Editing a nanobody against an IclR family transcriptional regulator

The target was an IclR family transcriptional regulator, a type of bacterial protein that controls gene expression; the sequence used may cover only one domain.

Target sequence: MQEEDDKDRLFVTALARGLQVMAAFRPGESALSNLEIAKRTGLPKSTVSRLTYTLTTLGYLSQDEHSGFYRLGVALLALGSVVLASYDIRQVAGPLMREFALENNVSISLAMRDGTDMVYLETYRSQSRVSVQLTVGSRVPIATTAIGRAFYAGLPVNVRQQLDGELATRYGERWPELQQRLQLAMAEYQRCGYSASFGEYEPDVMAVGVHLPSPTPGQPPMSLNASGPAFAFSAEVMQQQVAPALIALRQRIVPVT

Starting nanobody sequence: QVQLVESGGGLVQAGGSLRLSCTASGRGLSFYDMAWFRQAPGKEREFLATVKANDGKTYYMDSVKGRFTISRDKGKNTVYLQMDSLKPEDTAVYYCTALLILLGSTQYWGQGTQVTVSS

Folding the sequences together gives this model.
């Protein structure tokens, strides 16, 4: 089948397709077959086979000899480490976040925007045995998470309107419902100083979030959330105890400038 | 880096049809989710329809489902909005947008084309 969609001499289609293959992997999924990758990317199976061969050869995928399934290669972690080193706020926030998680028995995360998602830059888990597959580098949606809603609520109007365009394009028919929920979250944030997502991202996760404006030139705005399991944290506990503590933590992280 | 140009707008009688085109300059659209929005005077920008890059699936708002059809050409350089059974309520500036979704996203917008539906 002939590909005729790219007239840009500078754009390397094979590279873009290789990146699509790597982007098909989701948190909590350790391995994918070529068939599953083809279904997720919409690429022909023969194209996927050539791409997975190349990426495995270069160390960006690894293939299990018995199953033949692929996972992301450890080489990608080195690239992620370079990215993380550029965000100085992590040095101030990390120790405070760790202390907060222990004192409040919650998980706490710091994230920045990437497109329509938040990407976790720092996270500390509670002492709880309940496992959540969200780590540094994890992506969560802006529209349905407390951390994303807090980020959204703190944006300038023109930036928020641009983000609305991205969200609408991504979510299609779901956008009117998500937009309504975002507007409610923004109103709550303006009234109370935090956002909430009680079972709206994961059914058994309760979360509150706060916006972190850019602390210095060259650092992007971010957000924090605190979360716990619904069986241990009621909406009232989140709103009356966890959220005020998180607001106080934010003030300790963002320097007065 | 991607510049989108809408065309095909104009004046049409109620019940009529128009076909809008959105053409990229600089690079092709094969890796982009494409969508059409509109903005009527005094109203917020409204999402209408999208076509996904990875599988070509389309989604429509109820207000236009059955009347409007989004599509891509074979070269994936042009996206169309076929608008049938037009109503005066469809009068608006129509915008094309392209959203690149890999690990992050980048979105581009066209300048818009006016559609006016007379009663």
């Amino acid at each position: 089948m002939q590909e005729e969609d790219d007239k840009d001499r500078l754009f390397v289609t094979a590279l873009a397709r290789g990146l699509q293959v790597m982007a098909a992997f989701r948190p909590g999924e350790s391995a994918l077959s070529n068939l599953e990758i083809a279904k997720r990317t919409g690429l022909p199976k023969s194209t996927v086979s050539r791409l997975t061969y190349t990426l495995t050869t270069l160390g960006y995928l690894s293939q299990d000899e018995h199953s033949g399934f692929y996972r992301l290669g450890v080489a990608l972690l080195a690239l992620g480490s370079v990215v993380l080193a550029s965000y100085d706020i992590r040095q101030v926030a990390g120790p405070l976040m760790r202390e907060f998680a222990l004192e409040n028995n919650v998980s706490i995360s710091l994230a920045m925007r990437d497109g329509t998602d938040m990407v976790y830059l720092e996270t500390y888990r509670s002492q709880s045995r309940v496992s959540v597959q969200l780590t540094v580098g994890s992506r969560v949606p802006i529209a349905t998470t407390a951390i994303g809603r807090a980020f959204y609520a703190g944006l300038p109007v023109n930036v928020r309107q641009q983000l609305d365009g991205e969200l609408a394009t991504r979510y299609g028919e779901r956008w009117p419902e998500l937009q309504q929920r975002l507007q409610l979250a923004m109103a709550e944030y303006q009234r109370c100083g935090y956002s909430a997502s009680f079972g709206e991202y994961e059914p058994d996760v309760m979360a509150v979030g706060v916006h972190l404006p850019s602390p210095t030139p060259g650092q992007p705005p971010m957000s924090l959330n605190a979360s716990g399991p619904a069986f241990a944290f009621s909406a009232e506990v989140m709103q009356q105890q966890v959220a005020p503590a998180l607001i106080a933590l934010r003030q300790r992280i963002v320097p007065v400038t | 880096q991607v510049q989108l140009v809408e065309s095909g707008g104009g004046l049409v009688q109620a019940g009529g049809s128009l076909r809008l085109s959105c053409t990229a300059s600089g690079r092709g659209l094969s890796f982009y989710d494409m969508a059409w929005f509109r903005q009527a005077p005094g109203k917020e920008r409204e999402f209408l329809a999208t076509v996904k890059a990875n599988d070509g699936k389309t989604y429509y708002m109820d207000s236009v489902k059955g009347r409007f059809t989004i599509s891509r050409d074979k070269g994936k350089n042009t996206v169309y909005l076929q608008m049938d059974s037009l109503k005066p309520e469809d009068t608006a500036v129509y915008y094309c947008t392209a959203l690149l979704i890999l690990l992050g996203s980048t979105q581009y917008w066209g300048q818009g084309t006016q559609v006016t539906v007379s009663s």

The site spanned two main stretches of the target. One ran from loop residues Asp8 and Phe11 into a helix bearing Ala16, Gln20 and Ala23. The other comprised helical residues from Gly165 to Arg170 and the loop at Gly172 and Glu173. The nanobody met them with its three binding loops, CDR1, CDR2 and CDR3, and part of its framework. Residues were numbered sequentially along each chain, without an antibody numbering scheme.

Every structure described here, and every gain, loss or lack of change, was computed rather than measured.

Mutant 1. Valine in place of the nanobody's Leu103, in CDR3, ranked better than the starting design. Leucine had rested against target Ala23, with its backbone hydrogen bonded to target Arg139. The shorter valine held no steady contact with the target, and nanobody Ile101 also lost its contact with target Arg170. Since contacts were only lost, they did not explain the gain. This mutant became the best design so far.

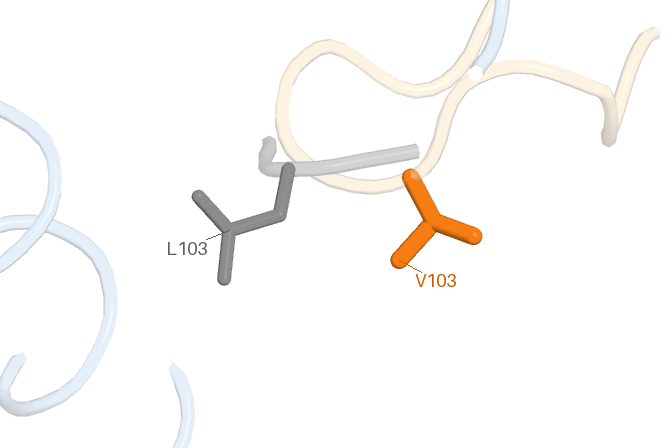
Valine in place of Leu103, with the old binder laid onto the new pose and no target residue near enough to draw; close-ups show old side chains in gray, new ones in orange and target residues in blue. These views use one predicted model apiece and draw its polar contacts as dashes; the text follows the consensus of the predictions, so the two can differ.

Mutant 2. Tyrosine in place of Phe31, in CDR1, was predicted to impair binding. The phenylalanine ring had lain against target Phe11, Thr13, Ala16 and Gln20. Tyrosine kept most of this patch but gave up Thr13 and reached Asp5. Its added hydroxyl may have been a poor match for a partly nonpolar surface. Phe31 was retained.

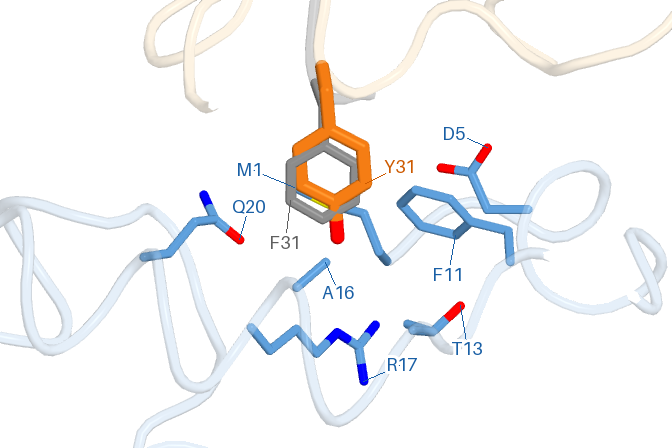
Tyrosine in place of Phe31, with target residues including Asp5, Phe11, Thr13, Ala16 and Gln20.

Mutant 3. With aspartate in place of Phe31, predicted binding was far weaker. The complex could not be modelled with confidence, so there were no new contacts to read. A small, charged side chain presumably could not replace the broad ring that had covered target Phe11 and Ala16. The edit was dropped.

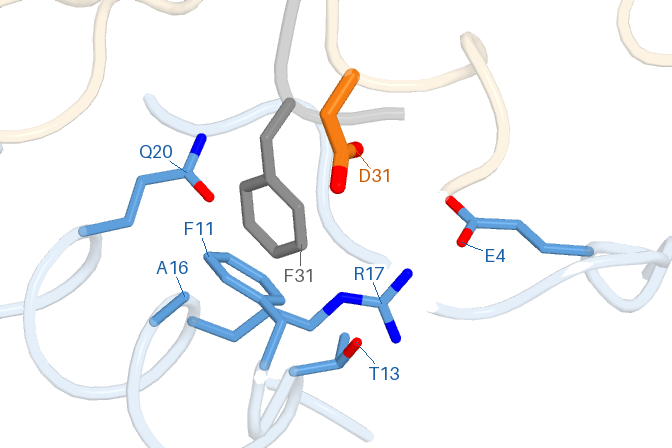
Aspartate in place of Phe31, with target residues including Phe11, Thr13, Ala16, Arg17 and Gln20.

Mutant 4. Glutamine in place of Ser105, in CDR3, gave a large predicted loss. In the best design so far, the serine only brushed target Gly115 and Glu166, and the mutant yielded no reliable binding arrangement. One possibility was that the position had too little room for a longer side chain, even a neutral, polar one. Serine stayed.

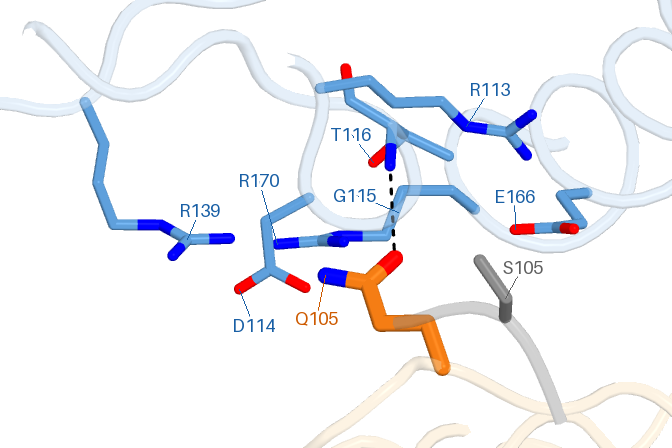
Glutamine in place of Ser105, with target residues including Arg113, Gly115, Arg139, Glu166 and Arg170.

Mutant 5. Serine in place of Ala35, in CDR1, together with tryptophan in place of Leu99, in CDR3, ranked far worse. Ala35 had touched target Thr169, while Leu99 had nestled against Glu166, Thr169 and Arg170. The mutant's placement on the target was too uncertain to interpret. A bulky indole could have crowded this helix, or a hydroxyl could have disturbed a nonpolar contact, but the two effects could not be separated. Neither edit was kept.

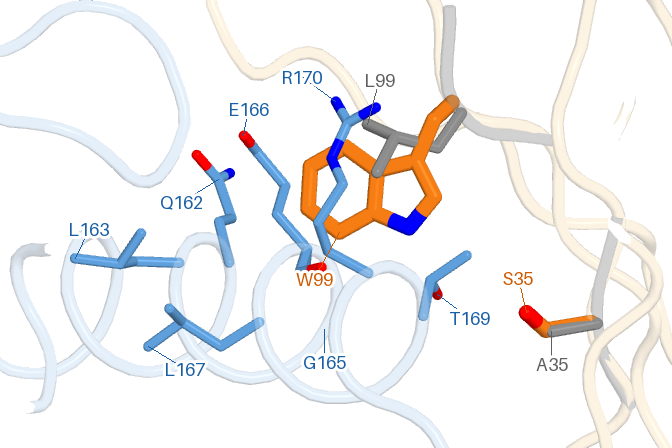
Tryptophan in place of Leu99 and serine in place of Ala35, laid onto the earlier design's pose, with target residues including Glu166, Thr169 and Arg170.

Mutant 6. Tryptophan in place of Phe31 left predicted binding about the same. Like phenylalanine, it covered target Phe11, Ala16 and Gln20, though it exchanged Thr13 for Arg17, and nanobody Arg27 lost its contact with Phe11. Taken with the tyrosine and aspartate results, this suggested that the patch suited a large, mostly nonpolar ring. Tryptophan had also given up Thr13, so that loss alone was unlikely to explain the tyrosine result. Phe31 remained.

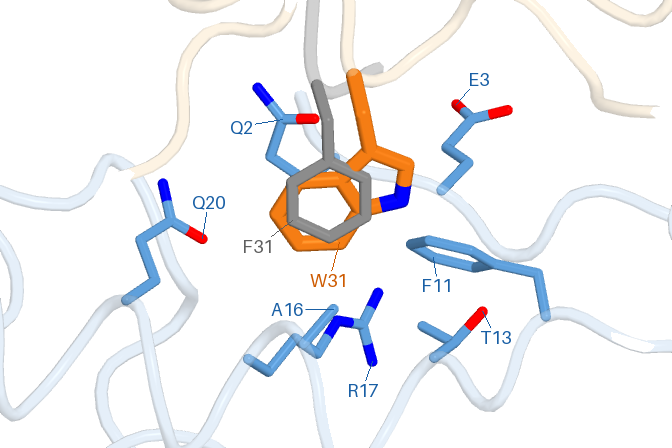
Tryptophan in place of Phe31, with target residues including Phe11, Thr13, Ala16, Arg17 and Gln20.

Mutant 7. The combination of phenylalanine in place of Tyr59, in CDR2, and tyrosine in place of Val103 was expected to enhance affinity. Tyr59 had leaned on target Glu173, and phenylalanine extended that contact to Gly172. Where valine had made no lasting contact, Tyr103 lay against target Ala23 and Arg139. Meanwhile, nanobody Phe31 lost touch with target Gln20. The added surface contact at either edited position might have helped, and neither could be credited alone. Both edits were carried forward.

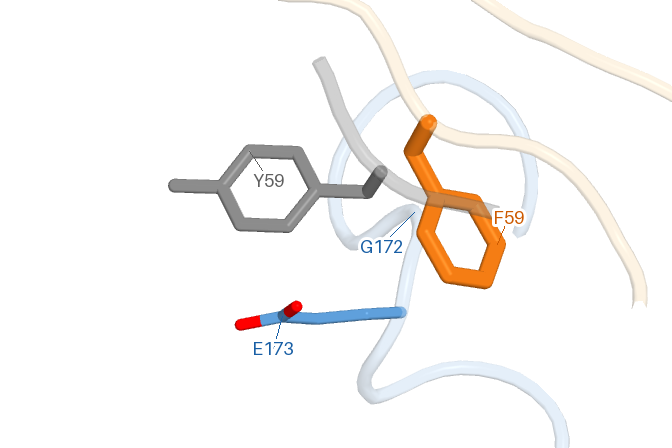
Phenylalanine in place of Tyr59, with target Gly172 and Glu173.

Mutant 8. A predicted gain followed from glutamine in place of Phe59. The ring had simply rested on target Gly172 and Glu173, whereas glutamine kept the Gly172 contact and hydrogen bonded to the backbone of Glu173. Elsewhere, the salt bridge from nanobody Lys65 to target Glu173 returned, as did the contact of Phe31 with target Gln20. A flexible amide plausibly suited this loop because it could pair with exposed backbone, which a phenyl ring could not do. This mutant became the best design so far.

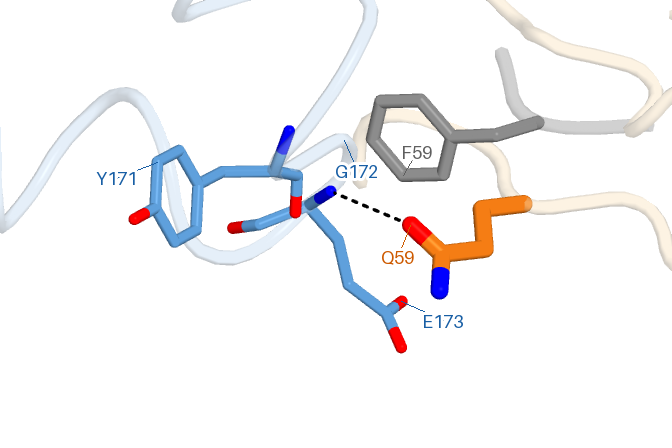
Glutamine in place of Phe59, with target Tyr171, Gly172 and Glu173.

Mutant 9. Leucine in place of Asp33, in CDR1, along with valine in place of Leu99, was predicted to impair binding greatly. Asp33 had only grazed target Thr169 and Arg170, and leucine settled against Thr169. Val99 also touched Thr169 but no longer reached Glu166 or Arg170. Nanobody Lys52 lost its hydrogen bonds to the backbone of target Thr169 and Arg170, and Phe31 lost target Thr13. The hold on this helix appeared to have loosened, whether through the missing charge, the shorter side chain or both. The edits were discarded.

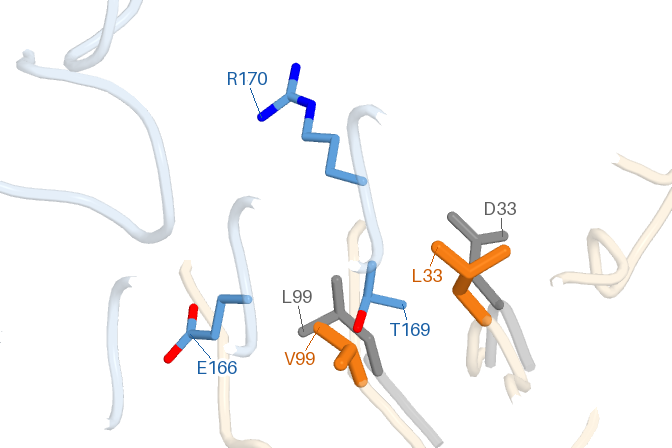
Valine in place of Leu99 and leucine in place of Asp33, with target Glu166, Thr169 and Arg170.

Mutant 10. Phenylalanine in place of Tyr103 ranked about level with the best design so far. In that design, tyrosine touched target Ala23; phenylalanine spread over Leu19 and Met22 as well. Nanobody Ile101 gained a contact with target Arg170 and Leu102 with target Leu19, while nanobody Asn54 lost its hydrogen bond to target Gln20. These changes may have offset one another, and the tyrosine hydroxyl seemed dispensable. Tyr103 was kept.

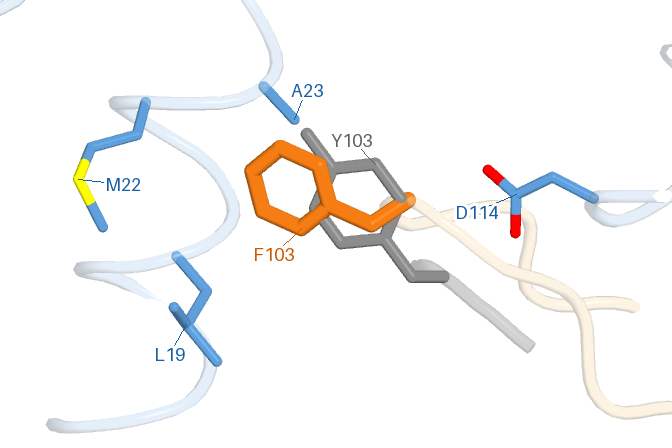
Phenylalanine in place of Tyr103, with target Leu19, Met22, Ala23 and Asp114.

Mutant 11. Asparagine in place of Gly28, in CDR1, made no appreciable difference to predicted affinity. Neither residue engaged the target consistently, so the new amide probably had nothing to pair with or disturb. The edit was not carried forward.

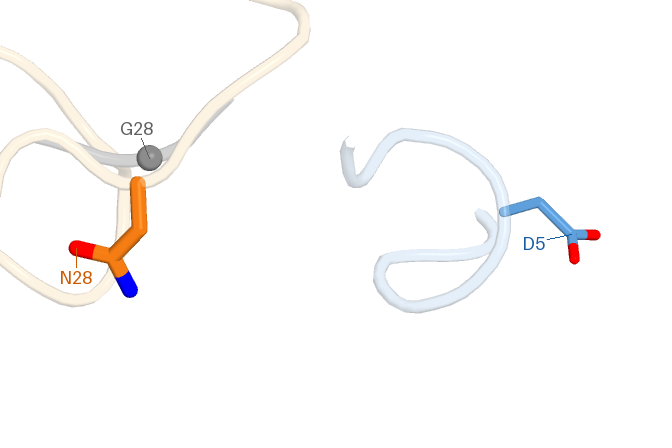
Asparagine in place of Gly28, with target Asp5.

Mutant 12. Lysine in place of Ser105 was expected to reduce affinity sharply. Serine had sat at the very edge of contact with target Arg113, Gly115 and Glu166. Lysine pressed against Gly115 and brought its positive charge close to target Arg139 and Arg170. Repulsion probably contributed, but neutral glutamine had also produced a large predicted loss here, so side-chain length was the likelier shared cause. Ser105 was retained.

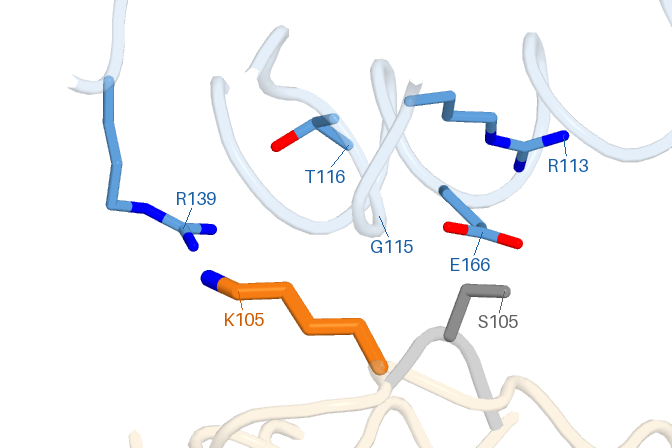
Lysine in place of Ser105, with target Arg113, Gly115, Thr116, Arg139 and Glu166.

Mutant 13. Predicted binding was weaker with asparagine in place of Arg27, in CDR1, and asparagine in place of Gly104, in CDR3. Asn27 preserved the arginine's contacts with target Asp8 and Phe11 and added a hydrogen bond to the Asp8 backbone. Gly104 had skimmed target Asp114 and Gly115, and Asn104 skimmed only Asp114. Nanobody Phe31 lost target Thr13. Removing a positive charge near Asp8, or glycine's flexibility from CDR3, might have outweighed the new bond, but the contacts did not settle the cause. Both edits were dropped.

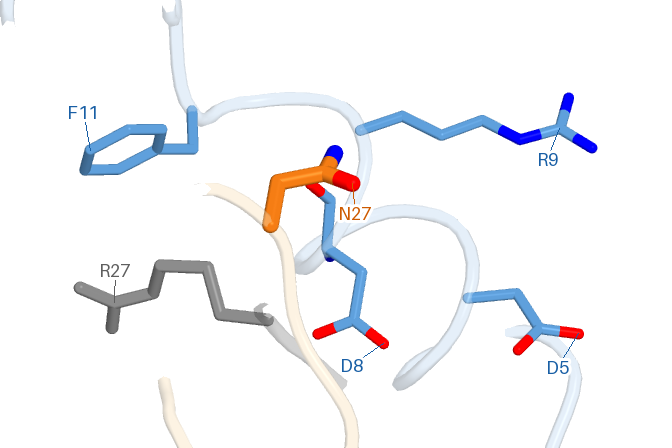
Asparagine in place of Arg27, with target Asp5, Asp8, Arg9 and Phe11.

Mutant 14. Serine in place of Asp33 ranked far worse. The aspartate's faint contact with target Thr169 and Arg170 disappeared, and nanobody Gln59 lost its hydrogen bond to the target's Glu173 backbone. New contacts formed between nanobody Ile101 and target Arg170, Leu102 and target Leu19, and Tyr103 and the backbone of target Met22, but evidently did not compensate. A negative charge near Arg170 may have mattered more than the light contact implied, which would also fit mutant 9. Asp33 stayed.

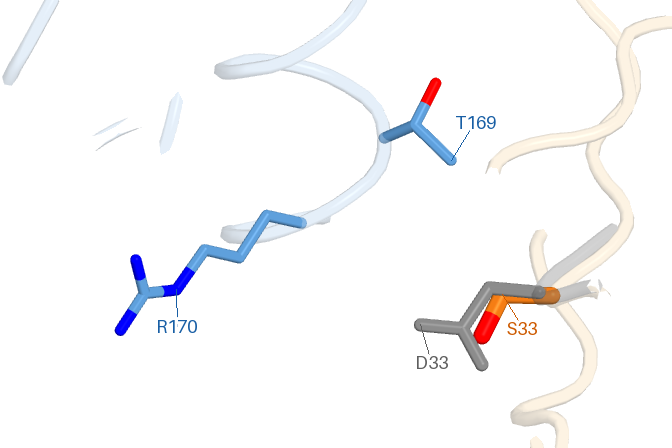
Serine in place of Asp33, with target Thr169 and Arg170.

The best design overall was mutant 8, which differed from the start by glutamine in place of Tyr59 and tyrosine in place of Leu103. It ranked far better than the starting nanobody, and its predicted interface was of moderate confidence.

Final sequence: QVQLVESGGGLVQAGGSLRLSCTASGRGLSFYDMAWFRQAPGKEREFLATVKANDGKTQYMDSVKGRFTISRDKGKNTVYLQMDSLKPEDTAVYYCTALLILYGSTQYWGQGTQVTVSS

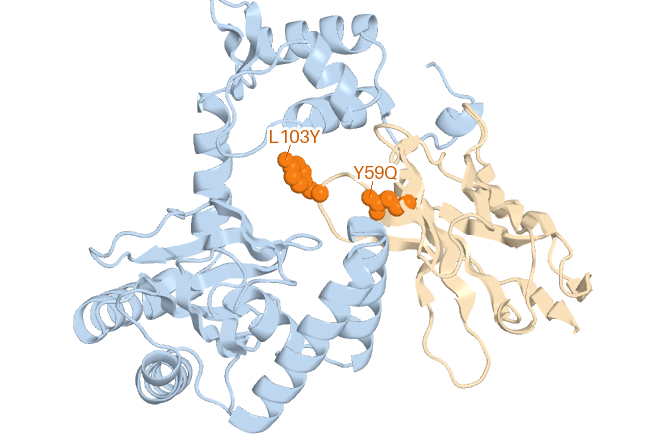
The whole final complex, with the target in pale blue, the nanobody in pale orange and the side chains that differ from the start as orange spheres.

Taken together, the predictions favored a binder that engaged both stretches of the site. On the first, they favored phenylalanine or tryptophan at nanobody position 31, against target Phe11, Ala16 and Gln20, over tyrosine and especially aspartate. Tyrosine and phenylalanine served about equally at position 103, beside target Ala23. On the second stretch, they favored glutamine at position 59, hydrogen bonded to the target's Glu173 backbone, and aspartate at position 33, near target Arg170. The modelled interface there also rested on nanobody Lys52 and Gln107 bonding to the target helix, Lys65 pairing with target Glu173, and Leu99 lying against the helix, although position 99 was only ever edited alongside another. The predictions argued against long or positively charged side chains at position 105, where a small serine fared best, and against removing the acid at position 33, however slight its contacts looked.